The starting design is a nanobody directed at ferrous iron transport protein A from a Myxococcales bacterium.

Target sequence: MPPPSSPPSLARSAPARTLDSLANGASGRVVEVRLDPGDAAWLSAVGIGVGETLTVLRRALLGGPLHIATEAGGEFALGAPLAKGIVVADDP

Starting nanobody: QVQLVESGGGLVQAGGSLRLSCAASGSDLSLYNVGWYRQAPGKQRELVAAIGVGDNTVYADSVKGRFTLSRDNAKNTVYLQMNSLKPEDTAVYYCNVFVSGNYWGQGTQVTVSS

A model of the two together, with the target as the first chain:
Amino acid sequence: MPPPSSPPSLARSAPARTLDSLANGASGRVVEVRLDPGDAAWLSAVGIGVGETLTVLRRALLGGPLHIATEAGGEFALGAPLAKGIVVADDP
Amino acid sequence: QVQLVESGGGLVQAGGSLRLSCAASGSDLSLYNVGWYRQAPGKQRELVAAIGVGDNTVYADSVKGRFTLSRDNAKNTVYLQMNSLKPEDTAVYYCNVFVSGNYWGQGTQVTVSS
């Protein structure tokens, strides 16, 4: 009896989580930005916004900023308050 | 807290050049993403150029090839070299730093006459 290749058992999207929760080397697609309009505007201006895939390159020692890469290859440092306000879906 | 002072603005003829400086005190600028914004009268503030912590640069399309952003860590300063200036580049230019939120300088006026 062949196993079902059933799409219904896999029909849900990946759970959303904050950017700061991703492991080093992991990627996530931004689905929401929960930050002040000024902070969100800055991020959007450098290519960090809904629809962008971000990759965590590394994180500084305890309490330090997260270093991320954008799809364009830019590297930016994001402190914990900003990283916690960026909601991503895990990359499959 | 980081404190930012912009300088280097002024009046220049179209086709001319200026170099803007953003000098910081209270923190090491090399740890920050640093940006230059401009705001013309009656317009929204727009990003002109940004330099990330990996020394990657991002430029607005309107300034690509004419403006160059760089760091001098010894002077704790970021520079915006503006070449081939046009009257539409007339604006107040602001530097900012962005890691845990935005921190802005006071601005420096650039006026480009035709």

Structures and binding outcomes here all come from computer prediction, not measurement. Numbering runs sequentially along each chain, without an antibody scheme.

The nanobody sits across a target helix bearing Asp39 and Trp42 and a strand running through Glu75, Phe76 and Ala77. The binder's Asn33 in CDR1, with Val53 and Asn56 in CDR2, hydrogen-bonds to that strand's backbone. Its framework Tyr37 meets the helix, as does CDR3, which also reaches the target's Pro65 and Gly79. Every mutation below is made in the binder's running best.

Q: What follows from changing serine 100 to arginine and asparagine 102 to tyrosine? In CDR3, Ser100 grazes the target's Gly79, Pro81 and Leu82, while Asn102 hydrogen-bonds to its Asp39.

A: Predicted affinity falls, and the pair is dropped. No reliable pose emerges, so neither mutation can be singled out.

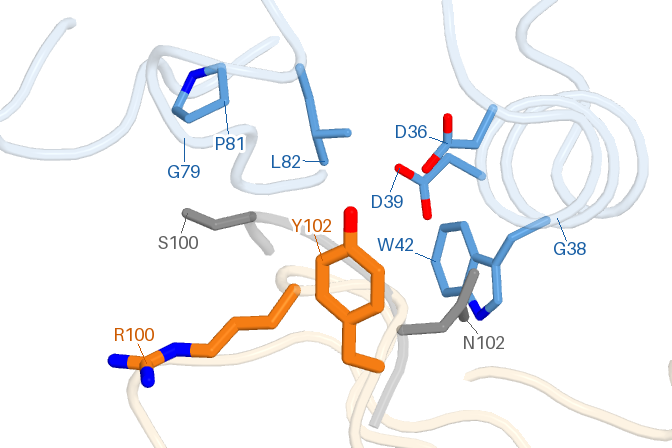
Arg100 and Tyr102 laid onto the earlier pose near target Asp39 and Gly79, with old side chains gray, new ones orange and target residues blue. Here and below, any dashes link polar atoms that lie close in one sampled model; only those that persist from model to model count as bonds in the text.

Q: What about asparagine 33 to glutamine with asparagine 56 to histidine? Asn33 touches the target's Trp42 and Phe76 and bonds to its Ala77 backbone; Asn56 touches its Gly74 and bonds to its Glu75 backbone.

A: These are predicted to be very harmful. The pose becomes uncertain, perhaps because those bonds need asparagine's short reach.

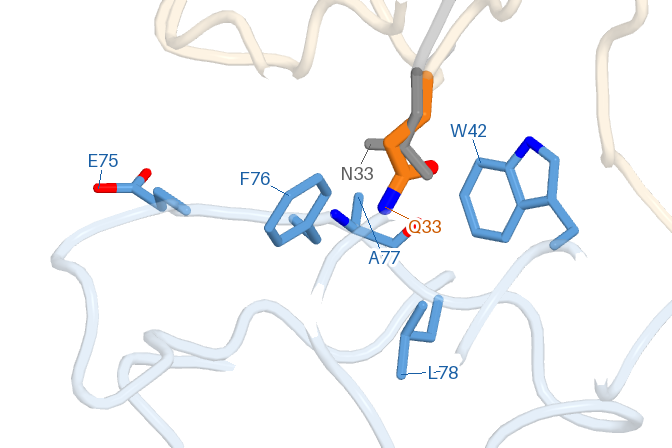
Asparagine 33 to glutamine, with target Trp42, Phe76 and Ala77.

Q: How do phenylalanine 98 to arginine and serine 100 to histidine fare? In CDR3, Phe98 rests against the target's Asp39, Trp42, Leu43 and Leu82, whereas Ser100 is only lightly engaged.

A: Predicted affinity rises, making this the running best. Arg98 keeps Trp42 and forms a salt bridge with Asp39, and His100 meets target Gly79. Either could outweigh the contacts lost by the binder's Tyr37 and Asn102.

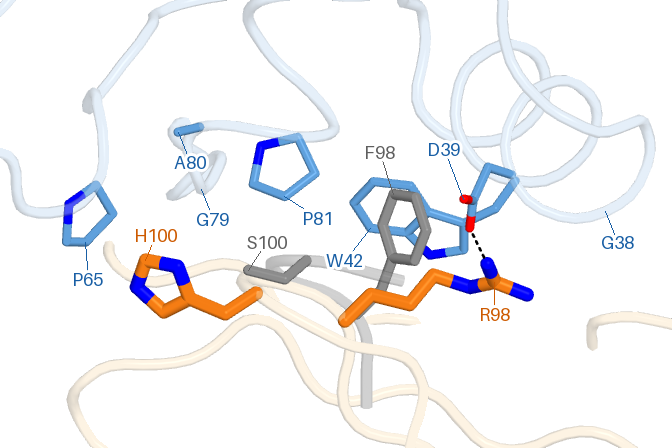
Arg98 and His100, with target Asp39, Trp42 and Gly79.

Q: What does glycine 54 to arginine do? This CDR2 glycine just brushes the target's Glu75.

A: It is predicted to weaken binding and is discarded. Arg54 forms a salt bridge with Glu75 but also approaches the target's Arg58, where repulsion may outweigh the attraction.

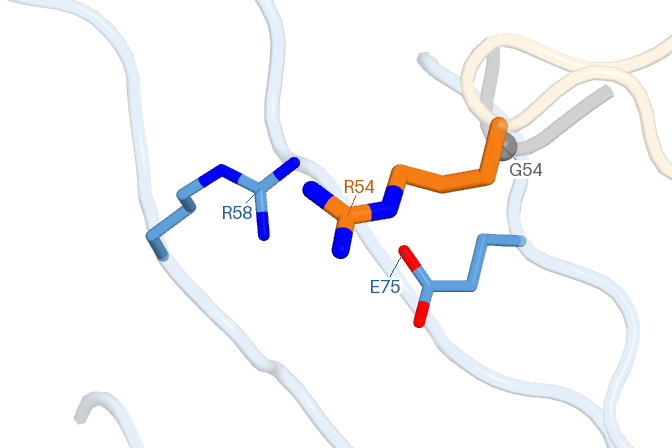
Glycine 54 to arginine, with target Arg58 and Glu75.

Q: And arginine 98 to phenylalanine with histidine 100 to tryptophan? Arg98 engages the target's Asp39 and Trp42, and His100 its Gly79.

A: The exchange is predicted to be harmless but no improvement, so the running best stands. Phe98 recovers its original contacts, and Trp100 covers target Pro65, Gly79 and Pro81. Broader packing may offset the lost salt bridge.

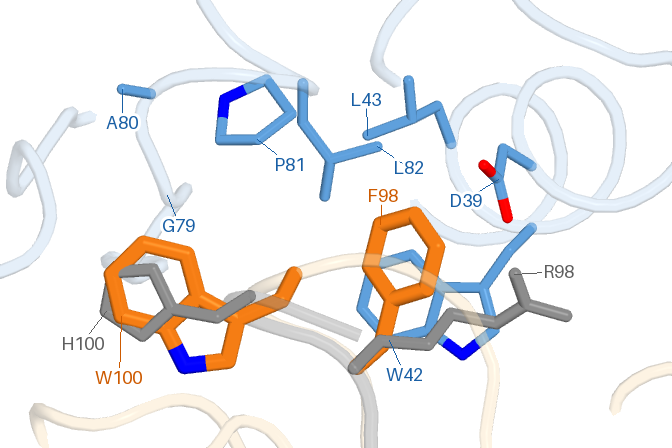
Phe98 and Trp100, with target Asp39, Trp42 and Pro81.

Q: What comes of alanine 50 to valine and valine 53 to isoleucine? In CDR2, Ala50 scarcely reaches the target's Trp42 and Val46. Val53 lies against its His67, Glu75, Phe76 and Ala77, sharing a backbone hydrogen bond with Glu75.

A: The pair is predicted to be helpful and is carried forward. Val50 now presses against Trp42 and Val46, while Ile53 keeps the same partners. Slightly larger hydrophobic groups probably fill space better.

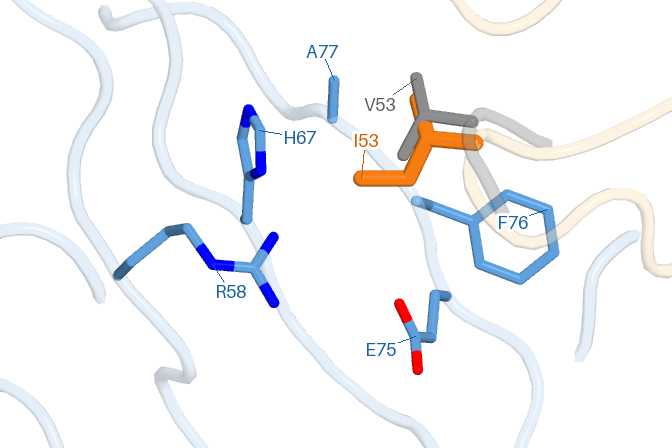
Valine 53 to isoleucine, with target His67, Glu75, Phe76 and Ala77.

Q: What happens with arginine 98 to asparagine? Arg98 touches the target's Trp42 and pairs with its Asp39.

A: This is predicted to strengthen binding and becomes the running best. Asn98 retains Trp42 without the salt bridge. The binder's Val99 gains target Ala77 but loses its backbone bond to Gly79, and His100 gains target Pro65. A shorter side chain may let CDR3 settle differently.

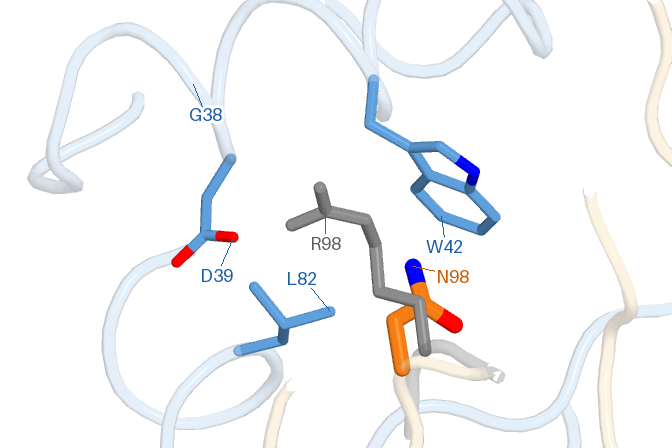
Arginine 98 to asparagine, with target Asp39 and Trp42.

Q: How about glycine 54 to tyrosine with valine 99 to isoleucine? Gly54 skims the target's Glu75, and Val99 contacts its Pro65 and Ala77.

A: Predicted affinity falls sharply, with no dependable pose. Added bulk at either position could be responsible.

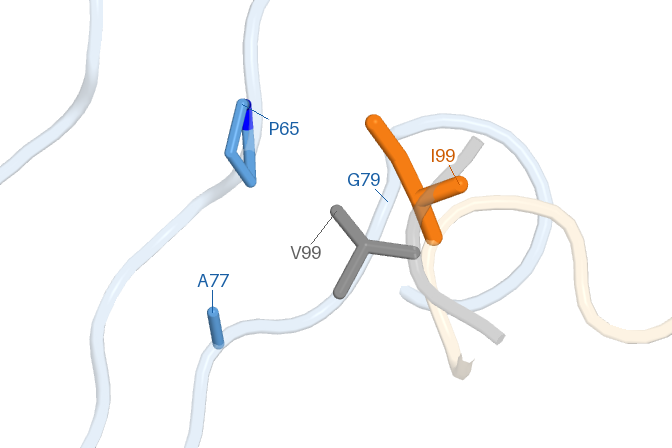
Valine 99 to isoleucine, with target Pro65, Ala77 and Gly79.

Q: What is the effect of isoleucine 53 to valine? Ile53 meets the target's His67 and its strand from Glu75 to Ala77.

A: The reversal is predicted to be very harmful, so isoleucine stays. Val53 keeps those partners, though the binder's His100 loses target Pro65. The contacts hardly explain so large a drop; isoleucine may simply fit more snugly.

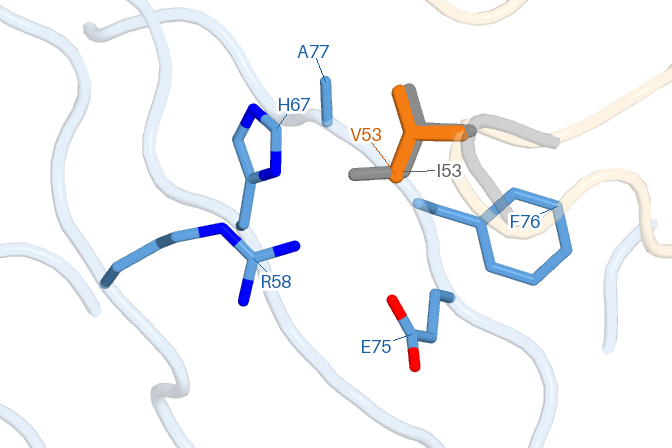
Isoleucine 53 to valine, with target His67, Glu75 and Phe76.

Q: What of asparagine 98 to glutamine with valine 99 to tyrosine? Asn98 leans on the target's Trp42, and Val99 on its Pro65 and Ala77.

A: Binding is predicted to weaken greatly. Gln98 only grazes Trp42, Tyr99 loses Ala77, and the binder's His100 leaves Pro65. The larger residues may unseat the loop.

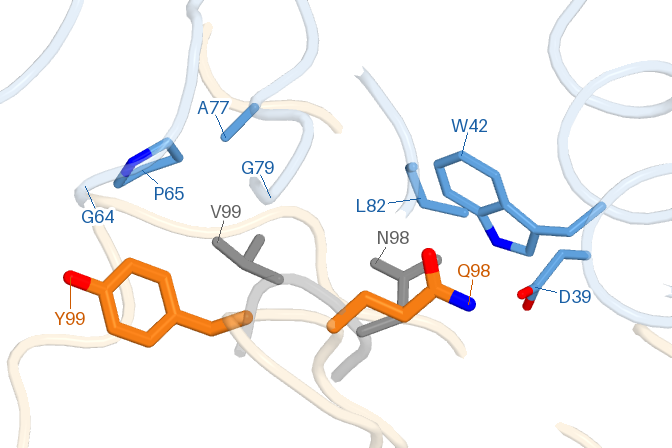
Gln98 and Tyr99, with target Trp42, Pro65 and Ala77.

Q: How does valine 50 to alanine turn out? Val50 nestles against the target's Trp42 and Val46.

A: Predicted affinity falls steeply. Ala50 hardly reaches either residue, and contacts gained elsewhere do not compensate. Valine's extra methyl groups apparently fill an important hydrophobic gap.

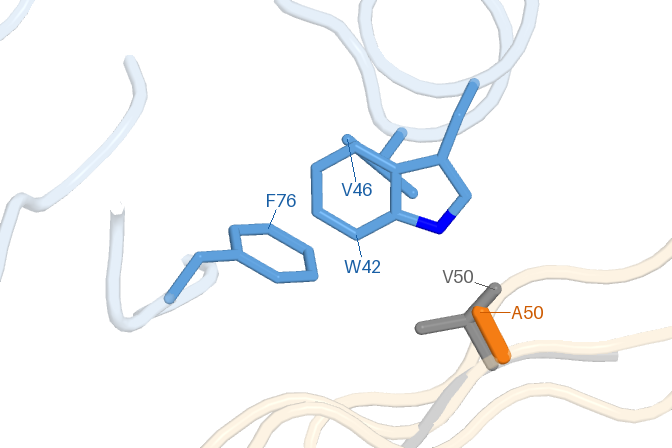
Valine 50 to alanine, with target Trp42, Val46 and Phe76.

Q: And valine 50 to proline, at that same contact with the target's Trp42 and Val46?

A: Proline is predicted to be severely harmful, leaving the pose unresolved. It restricts the backbone and lacks an amide hydrogen, so it may distort the binder's strand.

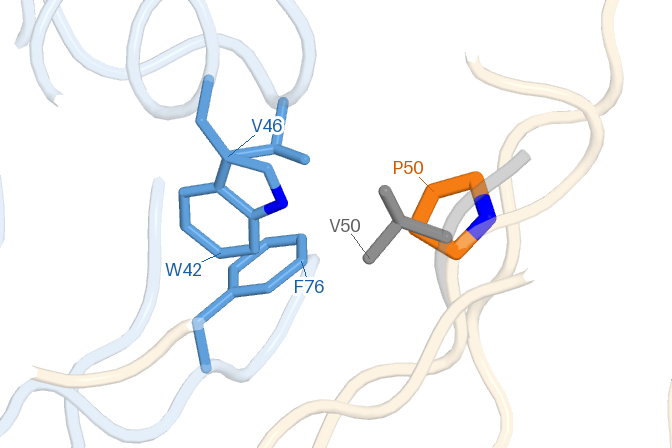
Valine 50 to proline, with target Trp42, Val46 and Phe76.

Q: What results from valine 50 to leucine with asparagine 98 to leucine? Both old residues touch the target's Trp42, and Val50 also its Val46.

A: Together they are predicted to weaken binding greatly. The leucines keep these contacts, and Leu50 adds target Phe76. However, the binder's Asn33 loses Trp42, and its Val99 and His100 lose Pro65, suggesting that extra bulk shifts the fit.

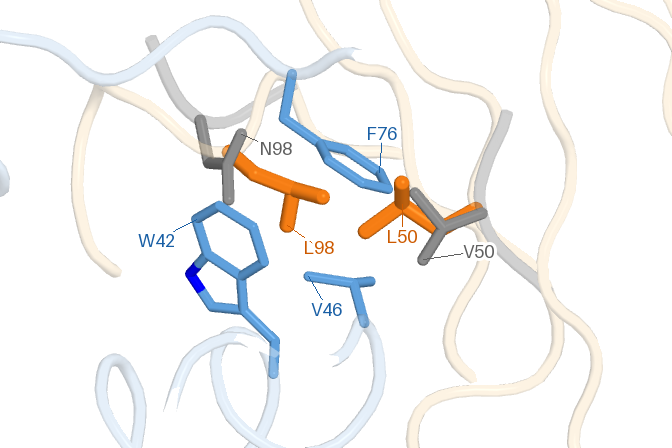
Leu50 and Leu98, with target Trp42, Val46 and Phe76.

Q: What does valine 58 to alanine bring? This CDR2 valine lightly touches the target's Ala45 and Phe76.

A: A large fall in predicted affinity. Ala58 brushes only Ala45. So faint a contact explains little, though valine may help support CDR2.

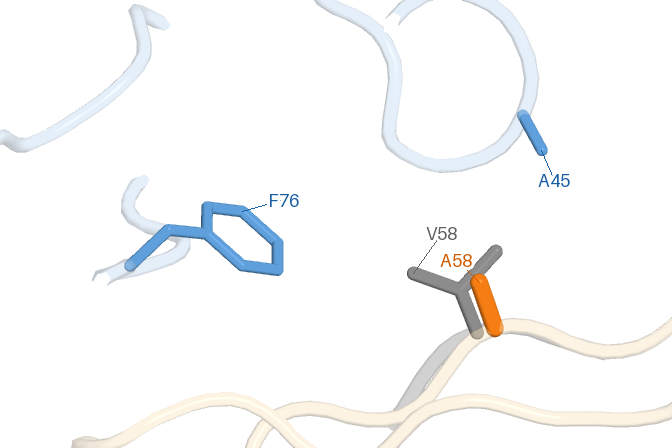
Valine 58 to alanine, with target Ala45 and Phe76.

Q: How do valine 50 to alanine and histidine 100 to tryptophan combine? Val50 contacts the target's Trp42 and Val46, and His100 its Pro65.

A: The combination is predicted to be very harmful. Trp100 meets target Gly64 and Pro65, but Ala50 again falls short of the helix. Since alanine alone incurs a large predicted loss, tryptophan need not be at fault.

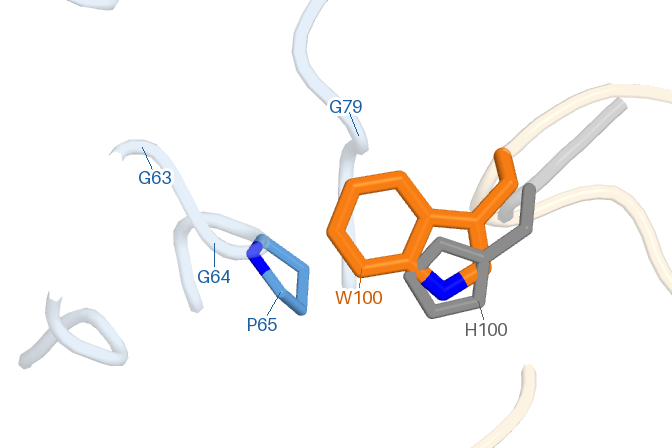
Histidine 100 to tryptophan, with target Gly64 and Pro65.

Q: What about valine 99 to tyrosine alone? Val99 sits against the target's Pro65 and Ala77.

A: Predicted affinity falls markedly. Tyr99 holds no stable target contact, and the binder's His100 trades Pro65 for target Pro81. The ring is probably too large for valine's niche.

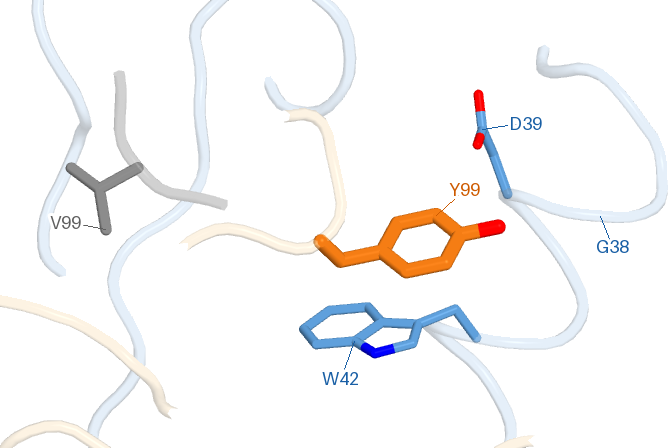
Valine 99 to tyrosine, with the old binder laid onto the new pose and target Gly38, Asp39 and Trp42 drawn.

Q: What follows from asparagine 33 to leucine? Asn33 touches the target's Trp42, Phe76 and Ala77 and bonds to the Ala77 backbone.

A: It is predicted to weaken binding drastically, and no convincing pose is found. Leucine is similar in size but cannot form that side-chain hydrogen bond, which suggests the polar amide matters.

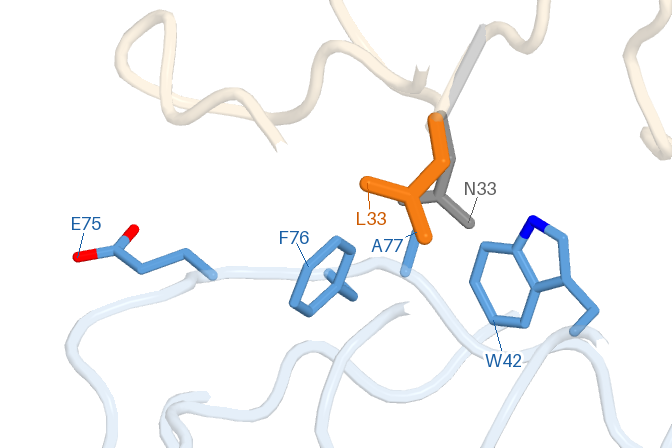
Leu33 laid onto the earlier pose, with target Trp42, Phe76 and Ala77.

Q: And asparagine 33 to tryptophan with isoleucine 53 to glutamine? Both old residues touch the target's Phe76 and Ala77 and hydrogen-bond to that strand's backbone.

A: These are predicted to be highly harmful, and the pose is uncertain. Crowding at 33 or lost hydrophobic packing at 53 could be the cause.

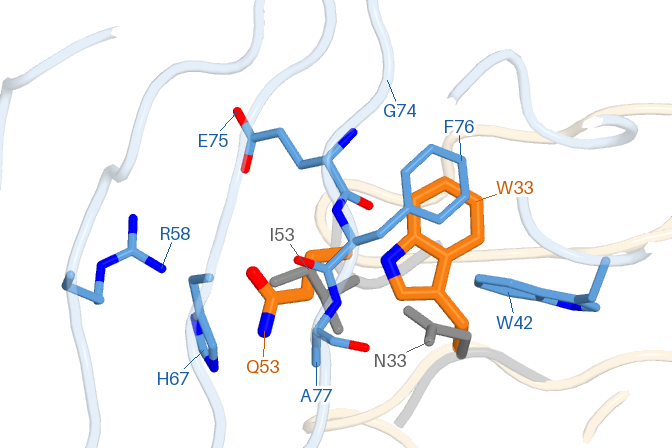
Trp33 and Gln53 laid onto the earlier pose, with target Trp42, His67 and Phe76.

The best design overall carries alanine 50 to valine, valine 53 to isoleucine, phenylalanine 98 to asparagine and serine 100 to histidine. Its interface is confidently modelled, and its predicted binding is far stronger than the starting design's.

Final nanobody: QVQLVESGGGLVQAGGSLRLSCAASGSDLSLYNVGWYRQAPGKQRELVAVIGIGDNTVYADSVKGRFTLSRDNAKNTVYLQMNSLKPEDTAVYYCNVNVHGNYWGQGTQVTVSS

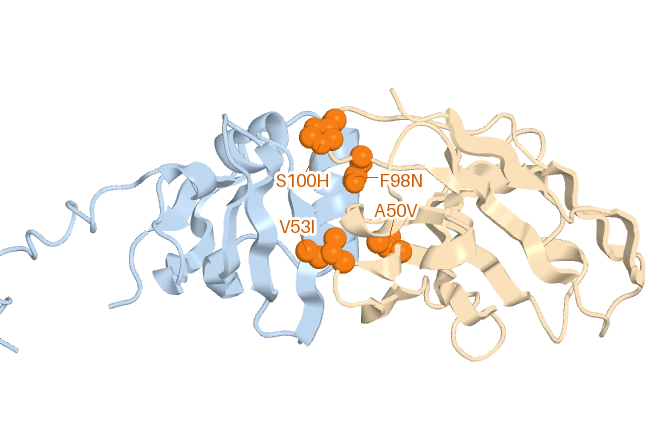
The whole final complex, with the target pale blue, the binder pale orange and side chains that differ from the start as orange spheres.

Against this target, the predictions favor compact side chains around its Trp42 and hydrogen bonds to its strand backbone. The binder's Asn33 and Asn56 supply short amides for those bonds, although Asn56 is never tested alone. Medium, branched hydrophobic residues carry the packing: Val50 against target Trp42 and Val46, Ile53 against His67 and Phe76, and Val99 against Pro65 and Ala77. The binder's Val58 is also worth keeping. At binder position 98, asparagine is favored over arginine despite the latter's salt bridge, while His100 offers a ring to target Pro65.

The predictions argue against replacing the binder's Asn33, shrinking its residues 50, 53 or 58, and placing proline at 50, tyrosine at 99, or arginine at 54 beside the target's Arg58.